Minibinder variants against a Burkholderiaceae cystatin domain-containing protein

The binder covered a largely hydrophobic face of the target's β-sheet, the exposed strand at its edge, and part of an adjacent helix. The target was a cystatin domain-containing protein from Burkholderiaceae, and the binder was a 64-residue miniprotein. All structures were computed, and every verdict on binding is a prediction from a modelled interface, not a measurement.

Target sequence: MKRALFALALAAPGVCVAKLPAGLPCPSWPTNIAEVALKNAKIVDIADLDESKTQAQPIAIQQIGKDLYRQVYSITFHSKSGKTFHVITVNNASSEECSMSDVTVYQASKIPE

Starting binder: GIHRFALLPLSPSGGPVDEEKVLKEVEEVKRVIINFARETFGIKEENIEIFVFLSDKDKLEAIN

Modelled complex:
Amino acid sequence: MKRALFALALAAPGVCVAKLPAGLPCPSWPTNIAEVALKNAKIVDIADLDESKTQAQPIAIQQIGKDLYRQVYSITFHSKSGKTFHVITVNNASSEECSMSDVTVYQASKIPE
Amino acid sequence: GIHRFALLPLSPSGGPVDEEKVLKEVEEVKRVIINFARETFGIKEENIEIFVFLSDKDKLEAIN
């Protein structure tokens, strides 16, 4: 009988954490790329973001090869004026390198009915 | 009613978006994106449609 075994599964929802390599999750690089993508698309001015409020959460880490993982992050940026920007990033990482691929950036929004 | 969710691909380099790569990628992570939409936007409906903006064609592509 496995006492309290799954009571210790404190990982973020939607992420299986049983055998992640020590270098994952690695959200800093995808977050920096997403911020640049928002600036270059003129959605935000970088000076207008409150970087102390930026939130990044892994929402999936999927093994796609021997030491190759697809990472999906949910990133929320906050402007100093109180606006929020929801972003999804997708990139590949290994145990030793977070930048095994380019980072694909999506601004996410609900479409009104 | 139906809740619709949009993804706008952005280019970190400022160059063009690779539309075929984007559509394939969103299809591969579709379930993760649907769960994100429920949690982030408070959507409780079972019918979530995902749309991807493709700026080269000024159109939305539905994934669901």

At the start, the binder's first strand and following loop paired with the target's edge strand from V105 to I111, while its first helix lay across the sheet. Each round mutated the incumbent, the best design so far, and mutations carried forward only when the variant replaced it.

In round 1, I2→K/N47→E appeared to be neutral for predicted binding. Binder I2 had made a backbone hydrogen bond to target E113, which the lysine only grazed. Binder position 47 had no lasting target contact in either form, so both loop sites seemed tolerant.

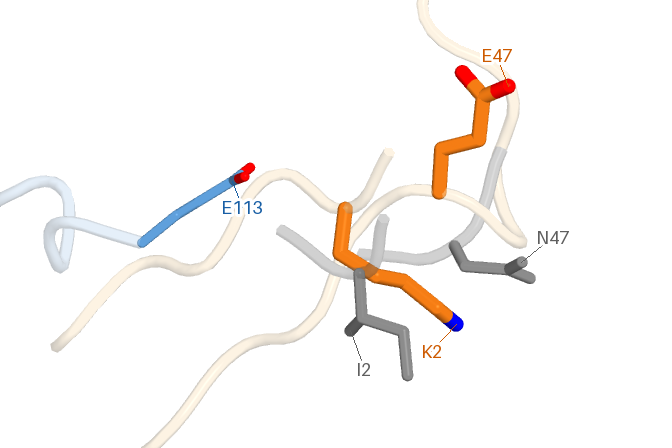
I2→K/N47→E with target E113, showing old side chains in gray, new ones in orange and target residues in blue. These views use one predicted model apiece and draw its polar contacts as dashes; the text goes by what most predictions agree on, which may be fewer bonds.

After A6→E/V22→K/E25→I in round 2, the binder showed a large loss in predicted affinity. Binder E6 kept the backbone pairing with target S109, K22 reached target T104 as well as Y106, and I25 gave up hydrogen bonds to those two residues. Placing charges against target I111 and Y106 may have been costly, although no mutation was isolated.

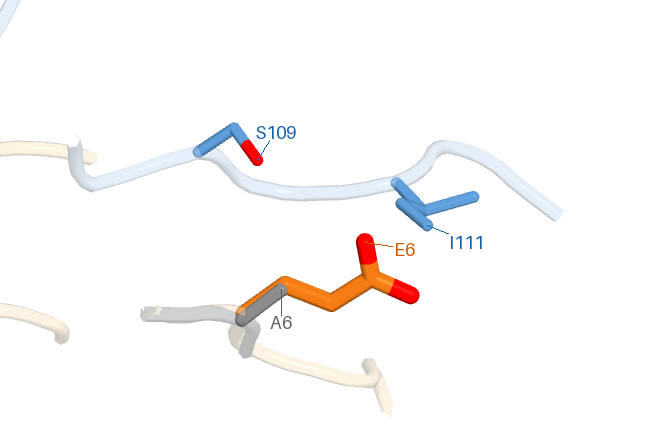
A6→E beside target S109 and I111.

In round 3, the G14→Y/V29→Y/V32→L variant was predicted to bind less strongly than the incumbent. Binder Y14 hydrogen-bonded to target N40, and Y29 to target Q62 and R70. However, binder position 32 lost target I59 and V72, and binder F36 also lost I59. The larger helix side chains may have spoiled the fit against the sheet, outweighing the new bonds.

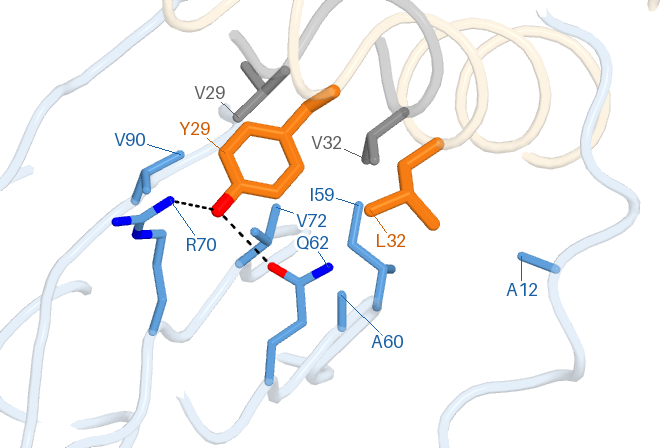
V29→Y/V32→L among target I59, A60, Q62, R70, V72 and V90.

According to the structural model, A6→V/I33→H/F51→V decreased binding in round 4. Binder V6 still lay against target I111, but the shortened side chain at 51 no longer reached it. Binder H33 set a polar ring against hydrophobic target I88. Any of the three could have contributed.

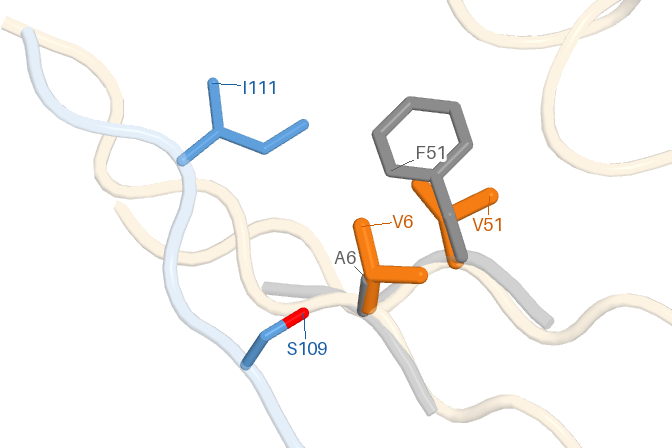
A6→V/F51→V near target S109 and I111.

The model suggested that L10→Y/V26→A, in round 5, left affinity higher than before, and this variant became the incumbent. Binder Y10 traded packing against target A37 and V105 for A41 and Q107, with a hydrogen bond to the latter. Binder A26 and V22 both gained backbone hydrogen bonds to target Y106, suggesting that alanine made room for that tyrosine to approach the helix backbone.

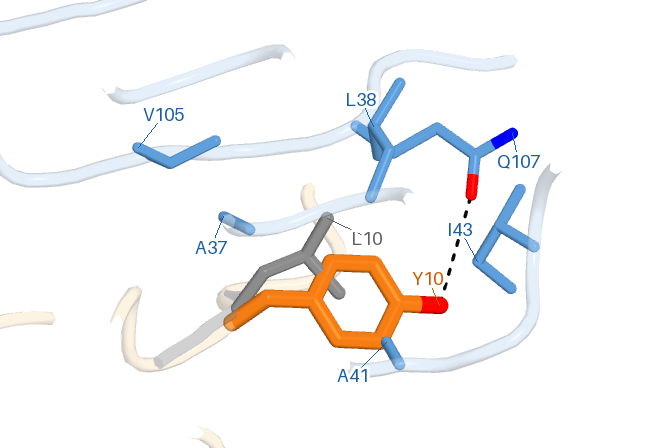
L10→Y among target A37, L38, A41, I43, V105 and Q107.

Taken as a pair, E25→I/V32→A appeared to favor binding in the round 6 model, and both were carried forward. Binder I25 exchanged a hydrogen bond to target T104 for nonpolar contact with V90 and T104. Binder A32 only brushed target I59 and A60, while binder V29 gained target V90. A smaller residue at 32 may have let the helix settle differently.

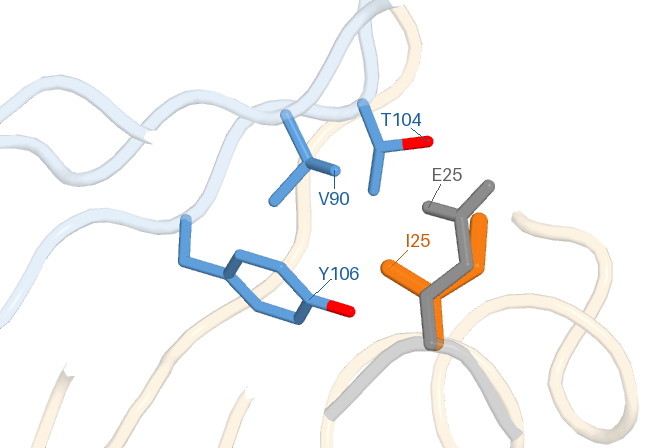
E25→I beside target V90, T104 and Y106.

After Y10→L/D56→R in round 7, predicted affinity was on a par with the incumbent, which stayed. Binder L10 regained side-chain contact with target A37, L38 and V105, and position 56 remained off the interface. Leucine and tyrosine seemed comparably suited to this hydrophobic patch, which pointed indirectly to V26→A as the useful part of round 5.

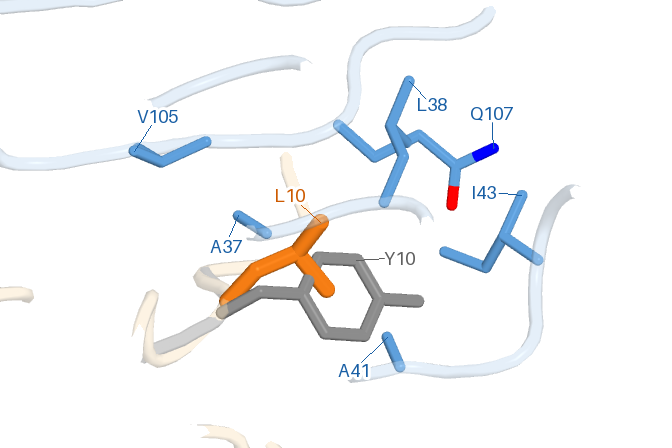
Y10→L among target A37, L38, A41, I43, V105 and Q107.

In round 8, the R4→F/K21→R variant was predicted to bind far less strongly than the incumbent. Binder R4 had paired with and rested against target I111, and binder K21 had formed a salt bridge with target D102. The variant could not be placed reliably, so its contacts offered no explanation.

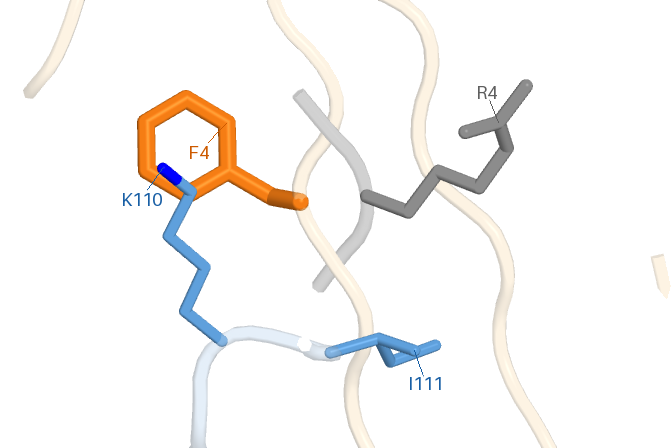
R4→F near target K110 and I111, with the variant laid onto the incumbent's pose.

According to the structural model, L8→F/F51→R left binding essentially unaffected in round 9. Binder position 8 held target Q107 through its backbone, which phenylalanine could do as well as leucine. Binder R51 lost the contact with target I111, suggesting that this contact was dispensable.

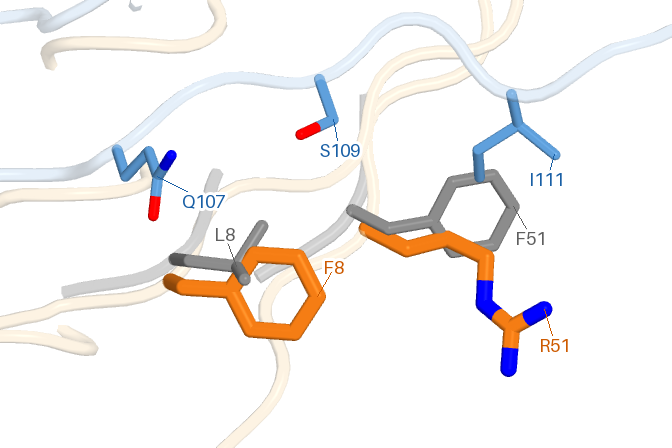
L8→F/F51→R with target Q107, S109 and I111.

The model suggested that A6→L/V29→T lowered affinity in round 10. Binder L6 kept its strand pairing, but binder F51 lost target I111, perhaps a sign of crowding. Binder T29 touched target V72 and V90 as valine had, while bringing a hydroxyl to a nonpolar surface. Either change could have been responsible.

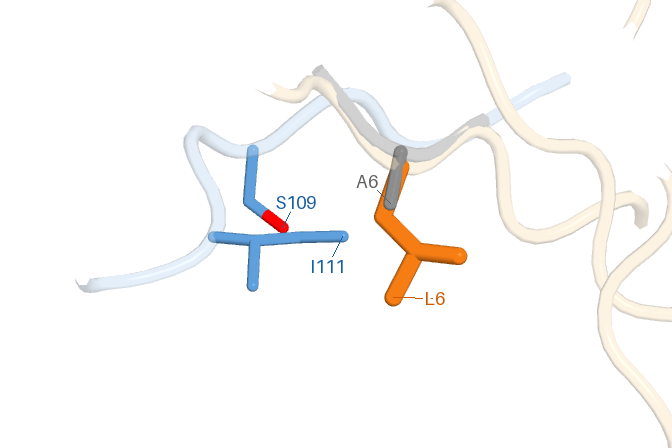
A6→L beside target S109 and I111.

Taken together, L7→D/V29→I strongly disfavored predicted binding in round 11, and no dependable pose emerged. Binder L7 had rested against target Y106 and A108, and binder V29 against target V72 and V90. Burying an aspartate's charge seemed a likelier cause than adding a methyl group at 29.

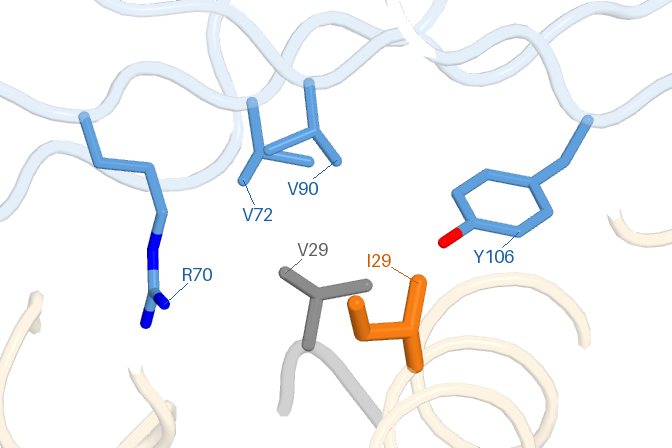
V29→I near target R70, V72, V90 and Y106.

After I25→E/F51→E in round 12, the binder showed a loss in predicted affinity. Binder E25 gained a salt bridge with target R70 and hydrogen bonds to T104 and Y106. Meanwhile, binder E51 left target I111, and binder V22 and A26 lost their backbone hydrogen bonds to target Y106. Those lost bonds, or the acid at 51, may have outweighed the gains.

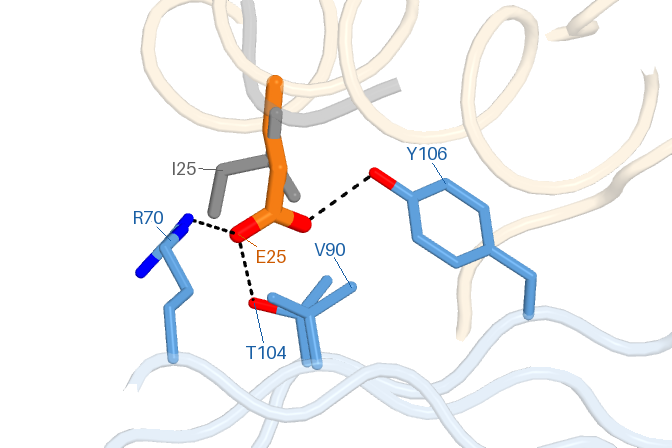
I25→E among target R70, V90, T104 and Y106.

In round 13, the L8→T/V29→I variant was predicted to bind about as strongly as the incumbent, which stayed. Binder T8 kept the backbone bond to target Q107, and I29 kept target V72 and V90. This tolerance of isoleucine strengthened the case against L7→D in round 11.

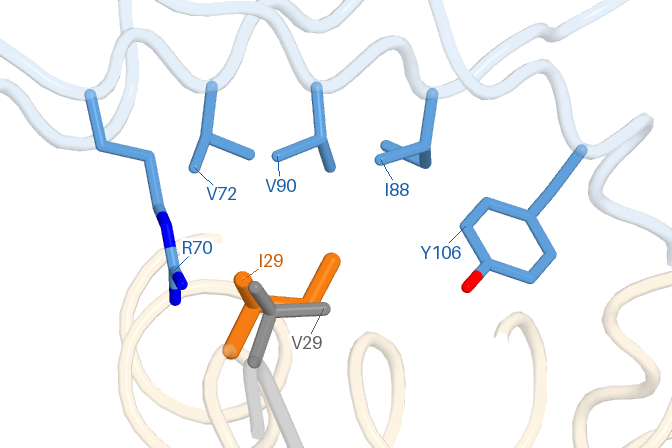
V29→I with target R70, V72, I88, V90 and Y106.

According to the structural model, Y10→L/I25→E/K59→F increased binding in round 14, giving a new incumbent. Binder L10 returned to target A37, L38 and V105, and E25 bonded to target R70 and T104. Binder F59, on the second helix, lay against target Q107 and S109, where lysine had made no stable contact. The other two mutations had appeared earlier without a gain, so this added cover over the edge strand was the likeliest contributor, though it was not tested alone.

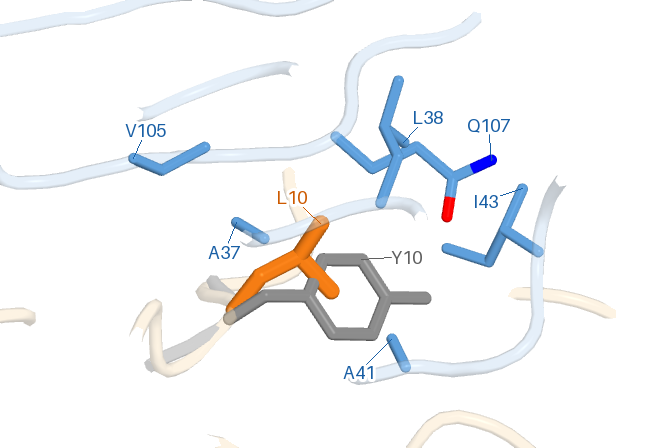
Y10→L beside target A37, L38, A41, I43, V105 and Q107.

The model suggested that A6→W/F36→Y left affinity lower in round 15. Binder Y36 kept target Q57 and I59 and added P112. The side chain at binder position 6 moved from target I111 to S109, and binder R4 lost its pairing with I111. The bulky indole may have distorted that end of the strand.

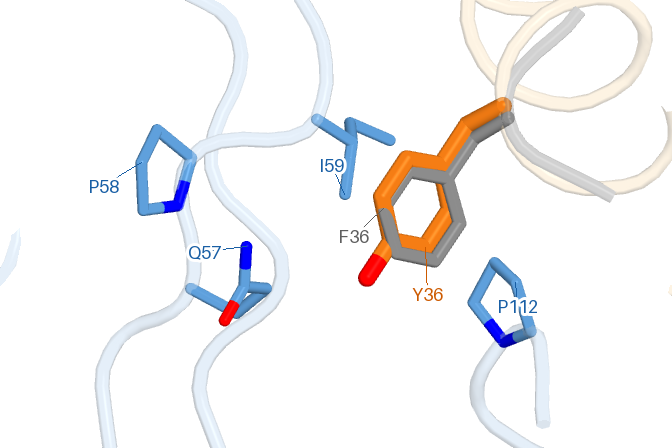
F36→Y near target Q57, P58, I59 and P112.

In combination, P12→Y/V29→F strongly disfavored predicted binding in round 16. On the target's helix, binder Y12 exchanged A37 for V36. Binder F29 left target I88 and Y106 for A60, R70, V72 and V90, while neighboring binder residues lost some packing. A ring too large for the space, the loss of proline's rigidity, or both could explain the result.

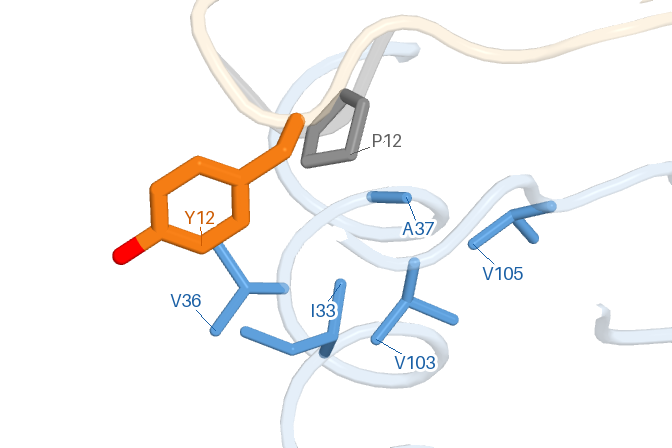
P12→Y among target I33, V36, A37, V103 and V105.

After L8→T/V29→I/L60→E in round 17, predicted affinity fell far below the incumbent's. Binder A26 lost its hydrogen bond to target Y106, and binder F59 lost target Q107. The first two mutations had been neutral on the previous incumbent, which cast suspicion on L60→E. Binder position 60 had no persistent target contact, so the charge may have disturbed the binder's own packing.

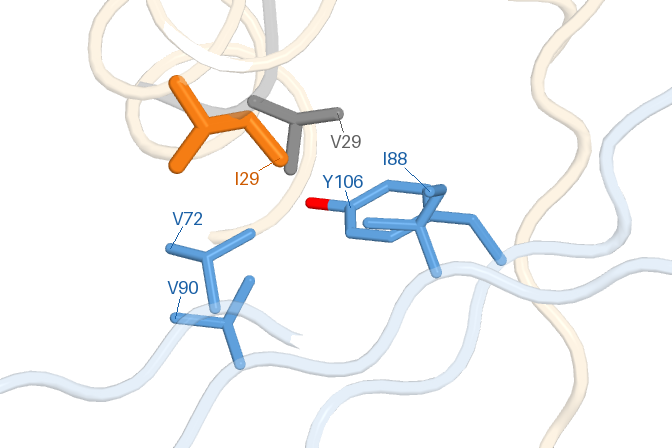
V29→I beside target V72, I88, V90 and Y106.

In round 18, the F5→E/P9→L/I63→W variant was predicted to bind far less strongly than the incumbent. Binder position 5 moved from target K110 to A108 and position 63 from target S109 to I111, while L9 stayed on target Y106. The whole pose shifted, and binder P12 lost its hold on the target's helix. The contacts did not reveal which mutation drove the shift.

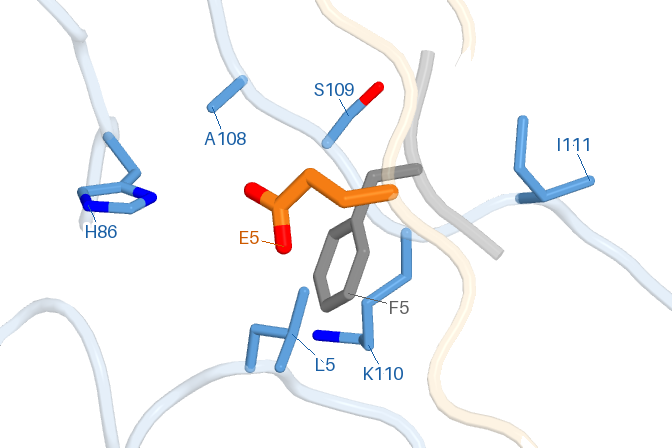
F5→E near target H86, A108, S109, K110 and I111.

The best design overall came from round 14 and was predicted to bind far better than the start, with a confidently modelled interface. Binder positions 10 and 25 had reverted, leaving V26→A/V32→A/K59→F as the net change.

Final binder: GIHRFALLPLSPSGGPVDEEKVLKEAEEVKRAIINFARETFGIKEENIEIFVFLSDKDFLEAIN

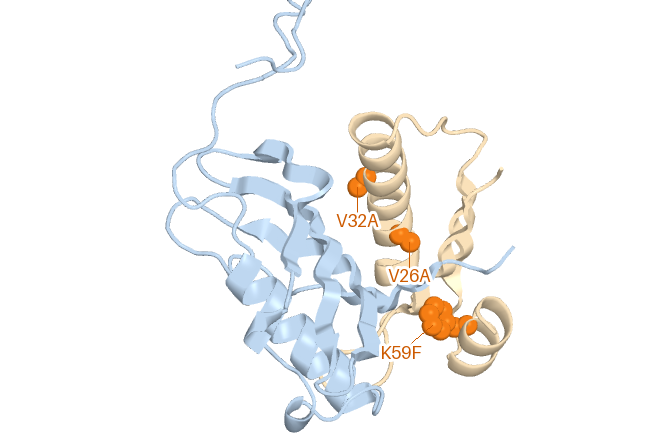
The final complex, with the target in pale blue, the binder in pale orange and side chains that differ from the start as orange spheres.

The predictions favored a binder whose backbone at 4, 6, 8 and 10 paired with the target's edge strand, with hydrophobic L7 against target Y106 and A108. They favored leucine or tyrosine at binder position 10 and retained proline at 12, both against the target's helix. On the binder's first helix, they favored alanine at 26 beside target Y106, alanine at 32, and valine or isoleucine at 29. Position 25 could be either glutamate, reaching target R70 and T104, or isoleucine against target V90. Phenylalanine at binder position 59 extended the interface over target Q107 and S109.

Because mutations came in groups, the warnings remain inferences. Every variant that enlarged binder A6 lost predicted affinity, as did those with aromatic or polar residues at 29. The predictions also argued against acids in place of binder L7 or L60, and against adding hydrogen bonds at the expense of a close fit between the binder's helix and the target's sheet.